# Designing a minibinder for zinc finger BED domain-containing protein 5

Target, from zinc finger BED domain-containing protein 5: MHQDIPENLKTLPLSDSTVKRRIDEMAVNIEKNLISILQNSSFSMQLDESTLADNNALLMACVHYFDENNTLQEEMLFAIKLITDTRGLSIFNIVKSYFTKNNIPLNNIVACLLMKHHQW

Starting binder: DEDEDEDEDEDRRTRLLLMAAFLLQLIIKSDIKDDKEIEKAYEKMEKADEKAENFEEFREGAKKIVAEVLQ

Folding the sequences together gives this model.
């Protein structure tokens, strides 16, 4: 997603809290724009998992869609940390809840792919 | 290959992701909206996972479960 402005920017005339707030506002707007696109168009989704340093998994969802100029776009939609007791149904519900919360119809997904070992 | 070279944690996580992907296919391909139907399919996949001796056997079992529900 978006990186916060480093705390070492405290030497600038702007307050640290003002800079952080502006970055957070930009991150929200970018996500809202992507969500709006996905609400109104077909896309494919790739689910992937990686192991974090604390031995928990990170569930990543990336989406691919064609914009108004027929240019293929690839964007990360979310990254959510999984705890060690996560079940397959729980992963499904995490994805479904994100889509429901953001009013993205699951039927707009035209394909769902996995990492290289089990892509179907 | 995957059963021989992967540790138990990676194999388990891959199976969990595969289950989630198959459940999503039920919505994508057949517009199944009922949470009870999704949960029933998942329970069958979980039983197939318990009986499978290797990942390929699990994958084929779960794939058949999805195919039966999509009929």
């Amino acid at each position: 997603m978006h990186q916060d402005i480093p705390e070492n920017l405290k030497t600038l005339p702007l307050s640290d809290s003002t800079v952080k707030r502006r970055i957070d506002e930009m991150a929200v707007n970018i996500e809202k724009n992507l969500i709006s696109i996905l609400q109104n168009s077909s896309f494919s989704m790739q689910l992937d998992e990686s192991t974090l340093a604390d031995n928990n998994a990170l569930l990543m969802a990336c989406v691919h869609y064609f914009d108004e100029n027929n240019t293929l776009q690839e964007e990360m939609l979310f990254a959510i940390k999984l705890i060690t007791d996560t079940r397959g149904l729980s992963i499904f519900n995490i994805v479904k809840s994100y889509f429901t919360k953001n009013n993205i119809p699951l039927n707009n997904i035209v394909a769902c792919l996995l990492m290289k070992h089990h892509q179907w | 290959d995957e059963d021989e070279d992967e540790d138990e944690d990676e194999d388990r996580r891959t199976r969990l992701l595969l289950m989630a992907a198959f459940l999503l296919q039920l919505i994508i391909k057949s517009d199944i909206k009922d949470d009870k139907e999704i949960e029933k399919a998942y329970e069958k996949m979980e039983k197939a996972d318990e009986k499978a001796e290797n990942f390929e056997e699990f994958r084929e079992g779960a794939k058949k479960i999805v195919a039966e529900v999509l009929q």

All structures and binding effects described here were computed rather than measured.

## L17F, M19H, E46R and F55M

Together, L17F, M19H, E46R and F55M made predicted binding much weaker. Binder L17 had nestled among target D48, E49, I91 and L114, while M19 met target G88, E46 grazed target R87 and F55 touched target H118. The mutant could not be placed reliably, leaving the cause unclear, and the starting design remained the running best.

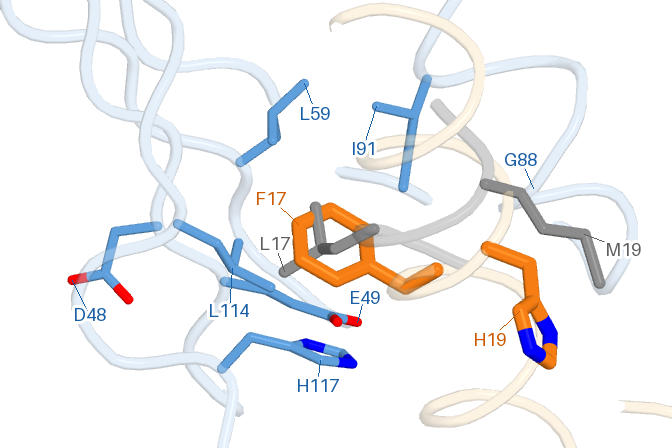
L17F and M19H near target D48, E49, G88, I91 and L114, with old side chains gray, new ones orange and target residues blue. Each close-up shows one of several predicted models, with close polar atoms joined by dashes; some don't hold up in repeat predictions, and the text doesn't count them.

## T14L and A62G

The pair T14L and A62G ranked better and became the running best. On the binder's first helix, T14 had brushed target H118, and the more hydrophobic leucine brushed target L114 instead. Position 62, in the third helix, made no lasting contact either way. Such light contacts hardly explain the gain.

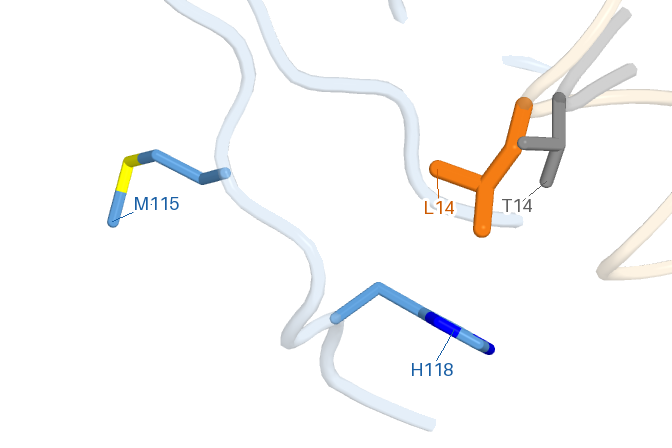
T14L beside target M115 and H118.

## L18F and L23F

Combining L18F with L23F brought a large predicted loss, and both were dropped. Binder L18 had rested against target L114, and L23 against target L89 and F92. Phenylalanine is also hydrophobic, but its rigid ring may have fitted poorly at either site. No dependable complex emerged to check this.

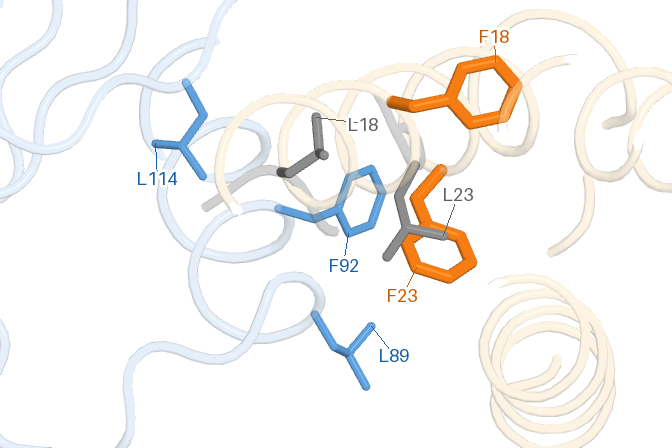
L23F and L18F with target L89, F92 and L114.

## L24Q

With L24Q alone, the mutant ranked far worse and was discarded. Binder L24 had lain against F92 and V95 on a target helix, and with glutamine the binding mode became uncertain. Burying a polar amide in this greasy patch probably cost too much.

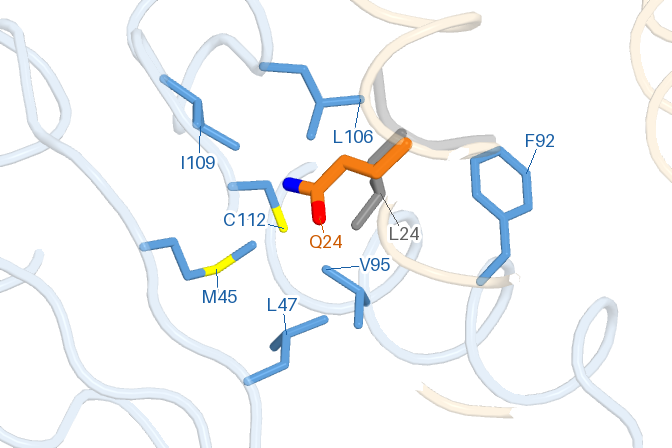
L24Q overlaid on the earlier design's pose, near target L47, F92, V95 and C112.

## R13V, L16K, A20W and Y42F

Predicted binding was far weaker with R13V, L16K, A20W and Y42F, so none was kept. Binder R13 had hydrogen-bonded to target T51, L16 had met target R87 and G88, A20 target I91 and F92, and Y42 target G88 and L89. Tryptophan in alanine's small space is a plausible culprit, as is lysine beside the target's arginine, but the mutant gave no trustworthy structure.

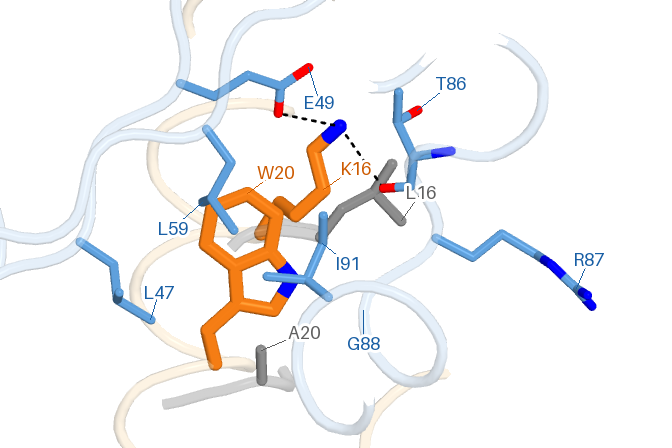
A20W and L16K near target R87, G88 and I91.

## A21V

A21V produced a large predicted gain and joined the running best. The binder's alanine had only skimmed target C112 and L114, whereas valine settled against L47, C112 and L113 on the target's strands. Binder L24 also reached target C112, and binder Q25 formed a hydrogen bond to that residue's backbone. Valine's extra methyl groups apparently filled a hydrophobic gap and helped seat the helix.

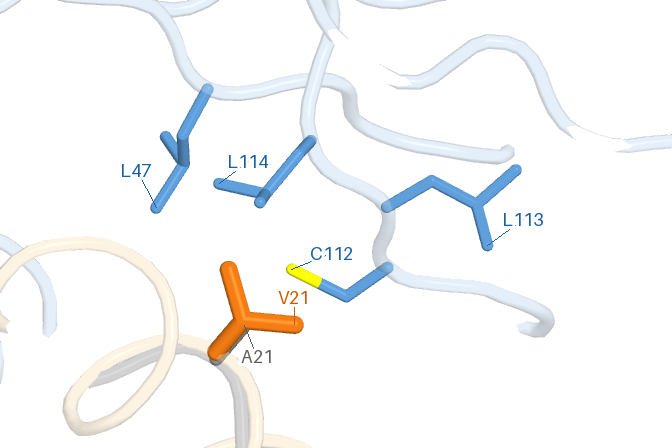
A21V with target L47, C112, L113 and L114.

## I28E

The I28E mutant ranked worse and was set aside. Binder I28 had leaned on I109 in a target loop. Glutamate gave that up for contact with target A111 and a hydrogen bond to the backbone of target C112, which probably did not repay the cost of placing a charge among nonpolar residues.

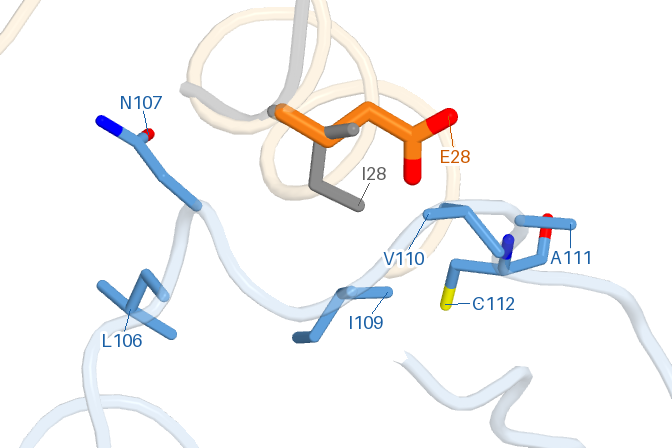
I28E near target I109, A111 and C112.

## I38W

I38W led to much weaker predicted binding and was not kept. This second-helix position touched target F92 before and after. Elsewhere, binder L16 gained contact with target R87, but binder D35 lost its salt bridge to target K96, I27 lost target L106 and Y42 lost target G88. The new shape seems to have unsettled its neighbors.

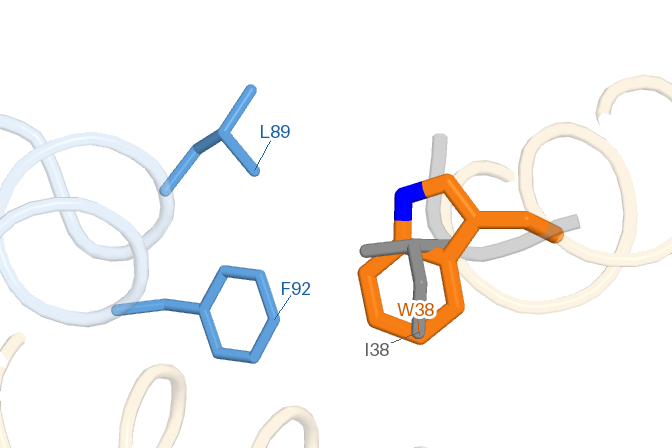
I38W with target L89 and F92.

## L14M and K33D

L14M with K33D left predicted binding about the same, and the running best stood. Binder L14 had contacted target H117, while methionine lay against target L114 and H118. In a binder loop, position 33 swapped a faint contact with target N107 for one with target K96, perhaps too slight for the opposite charges to matter.

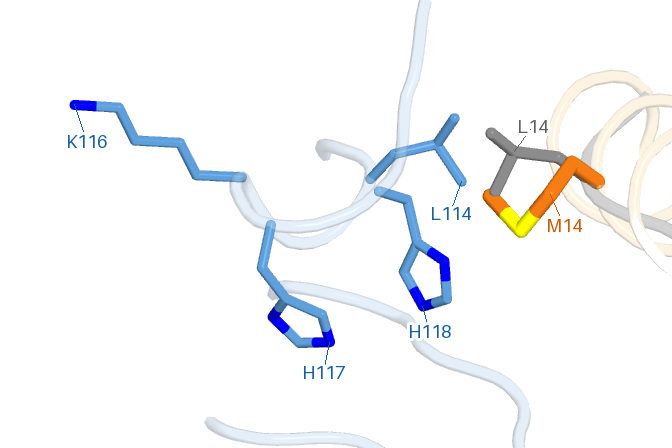
L14M near target L114, H117 and H118.

## D9E

The D9E mutant ranked about level with the running best and was not adopted. Neither acidic side chain engaged the target consistently. Binder I28 gained contact with target C112 and binder R13 lost its hydrogen bond to target T51, with no clear net effect.

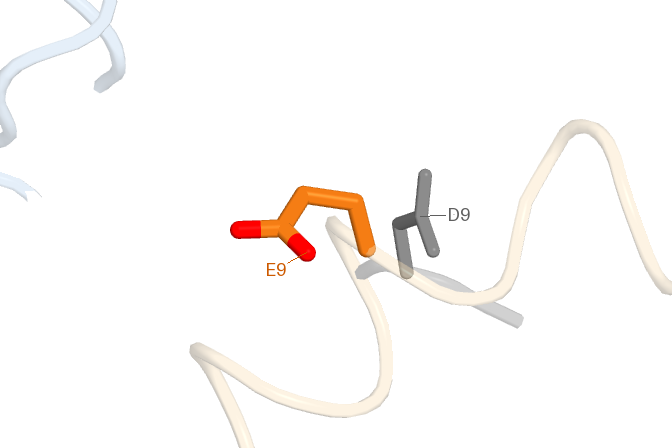
D9E, with no target residue close enough to be drawn.

## I38M

I38M caused a large predicted loss and was dropped. Methionine still touched target F92, and binder Y42 even gained a hydrogen bond to the backbone of target G88, so the contacts do not explain the result. Since tryptophan also fared badly here, isoleucine's compact, branched shape may matter more than hydrophobicity alone.

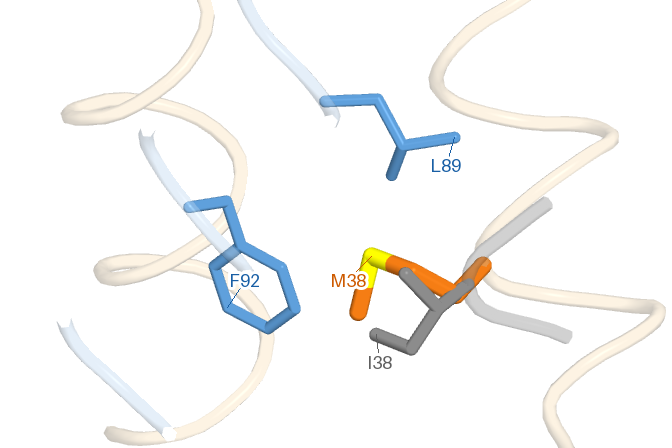
I38M beside target L89 and F92.

## L16I, I27A, I28M and E56D

Predicted binding grew stronger with L16I, I27A, I28M and E56D, and all entered the running best. Binder position 16 traded glancing contacts with target T86, G88 and I91 for a firmer one with R87. A27 kept target F92 but lost L106, while M28 kept target I109 and added A111. Binder A20 gained target G88, and position 56 stayed out of the interface. The first helix may have seated more snugly, though no single mutation can take the credit.

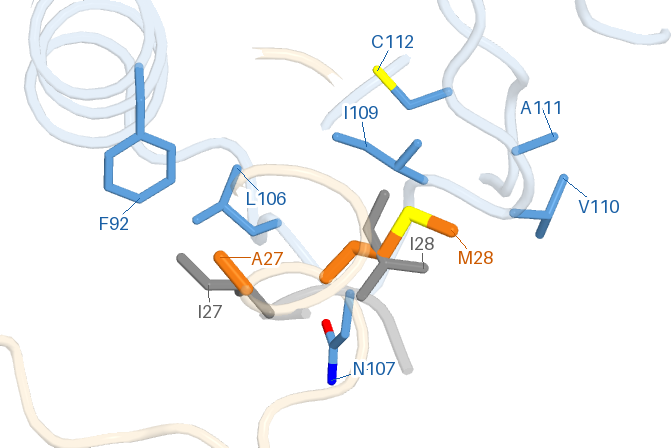
I28M and I27A with target F92, L106, I109 and A111.

## L14I

L14I made no clear difference to predicted binding, so leucine stayed. It had rested on target H118, whereas isoleucine just grazed target L114. Together with the methionine result, this suggests a tolerant position at the interface's edge.

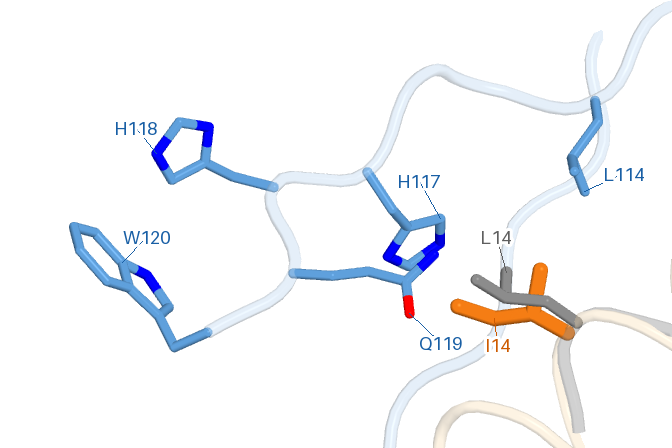
L14I near target L114, H117 and H118.

## L18A, L24A, E39F and Y42F

The mutant carrying L18A, L24A, E39F and Y42F ranked far worse and was discarded. Binder L18 had covered target L114, and L24 target F92, V95 and C112. Binder E39 had brushed target L89, and Y42 had met target G88 and L89. Shrinking both leucines probably removed important hydrophobic packing, but with no reliable complex the blame cannot be divided.

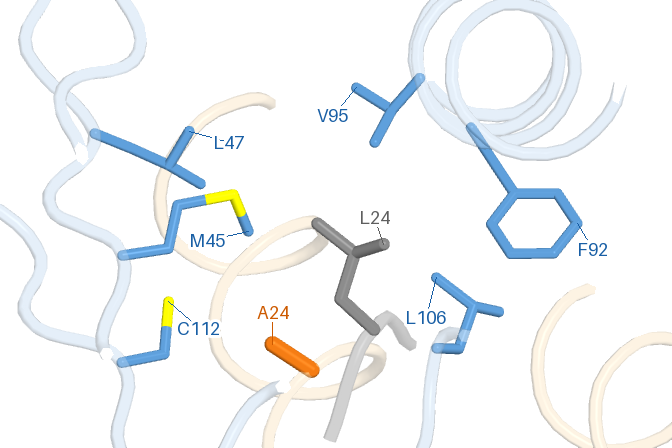
L24A near target F92, V95 and C112.

## V21W, L23V, D35W and Y42E

V21W, L23V, D35W and Y42E together gave a large predicted loss, and none went forward. Binder V21 had fitted against target L47 and C112 through L114, where tryptophan may be too large. The other mutations shortened binder L23 beside target F92, removed the charge that paired with target K96, and put an acid near target L89. Any could have contributed, as the mutant's placement was unresolved.

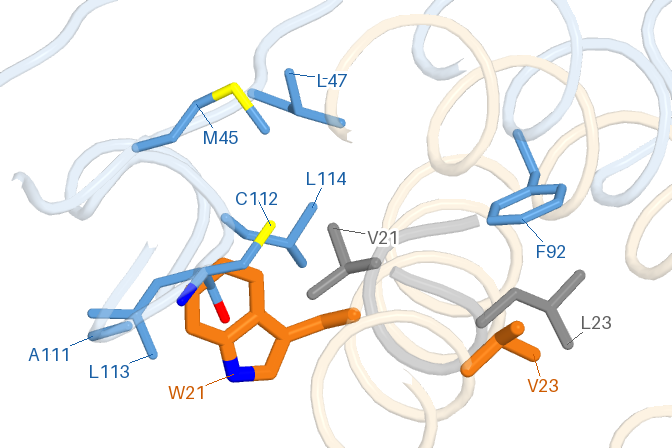
V21W and L23V overlaid on the earlier design's pose, near target L47, F92, C112 and L114.

## Q25N

Predicted binding was essentially unchanged by Q25N, and glutamine was retained. The shorter amide preserved the hydrogen bond to the backbone of target C112. Binder N25, L18 and F22 all picked up target W120, and binder E10 formed a salt bridge with target K116, while binder L14 lost target H118. The added contacts at the target's end brought no evident benefit.

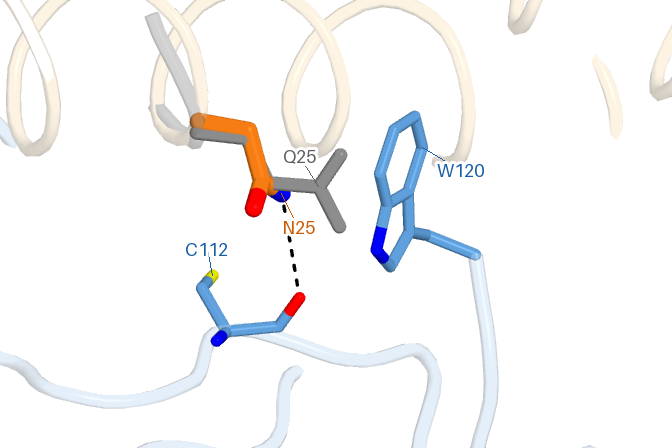
Q25N with target C112 and W120.

## Q25F and M28Y

Pairing Q25F with M28Y made predicted binding far weaker, and neither was kept. Phenylalanine lost binder Q25's hydrogen bond to the backbone of target C112 and found no stable partner. Tyrosine bonded to that backbone instead and spread across target L106, I109, A111 and C112. However, binder V21 lost target L47 and L113, and binder L14 lost target H118, suggesting that the helix had been nudged out of its seat.

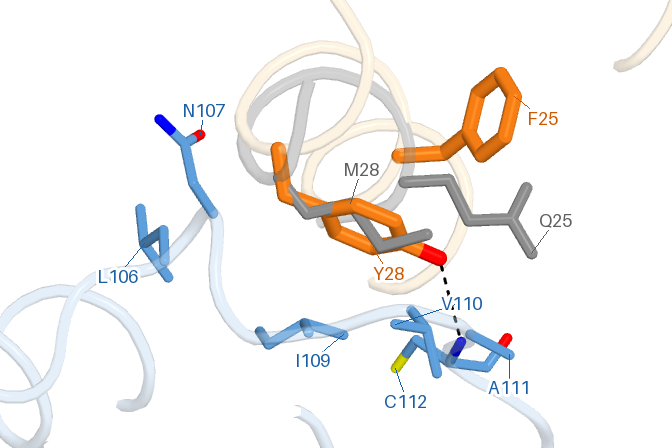
M28Y and Q25F near target L106, I109, A111 and C112.

## The final design

The overall best carried T14L, L16I, A21V, I27A, I28M, E56D and A62G. It ranked far better than the start, with a confidently predicted interface.

Final binder: DEDEDEDEDEDRRLRILLMAVFLLQLAMKSDIKDDKEIEKAYEKMEKADEKAENFDEFREGGKKIVAEVLQ

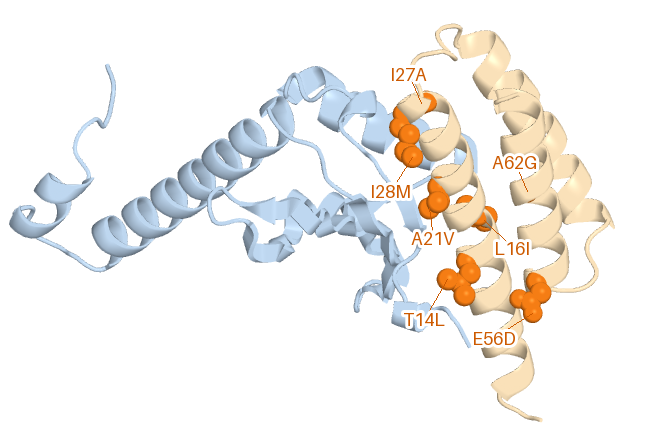
The final complex, with the target pale blue, the binder pale orange and side chains that differ from the start as orange spheres.

## What this target wants

The predictions favor a binder helix that lays well-fitted nonpolar side chains between the target's G88–V95 helix and its strand residues L47 and C112–L114. The clearest preferences are for valine over alanine at binder position 21, leucine over glutamine at 24, and isoleucine over tryptophan or methionine at 38, beside target F92.

Around these, the best model keeps binder leucines at 17, 18 and 23, alanines at 20 and 27, and tyrosine at 42, although none was tested alone. It also favors an amide at binder position 25 for the backbone of target C112, methionine at 28 for target I109 and A111, and aspartate at 35 for target K96. Binder position 14 tolerates several nonpolar residues.

The predictions argue against polar or charged groups on the hydrophobic patch, and against new aromatic rings in the tightly packed center, though most of those came alongside other mutations. They favor preserving the fit around binder positions 21, 24 and 38 over collecting extra contacts at the edges.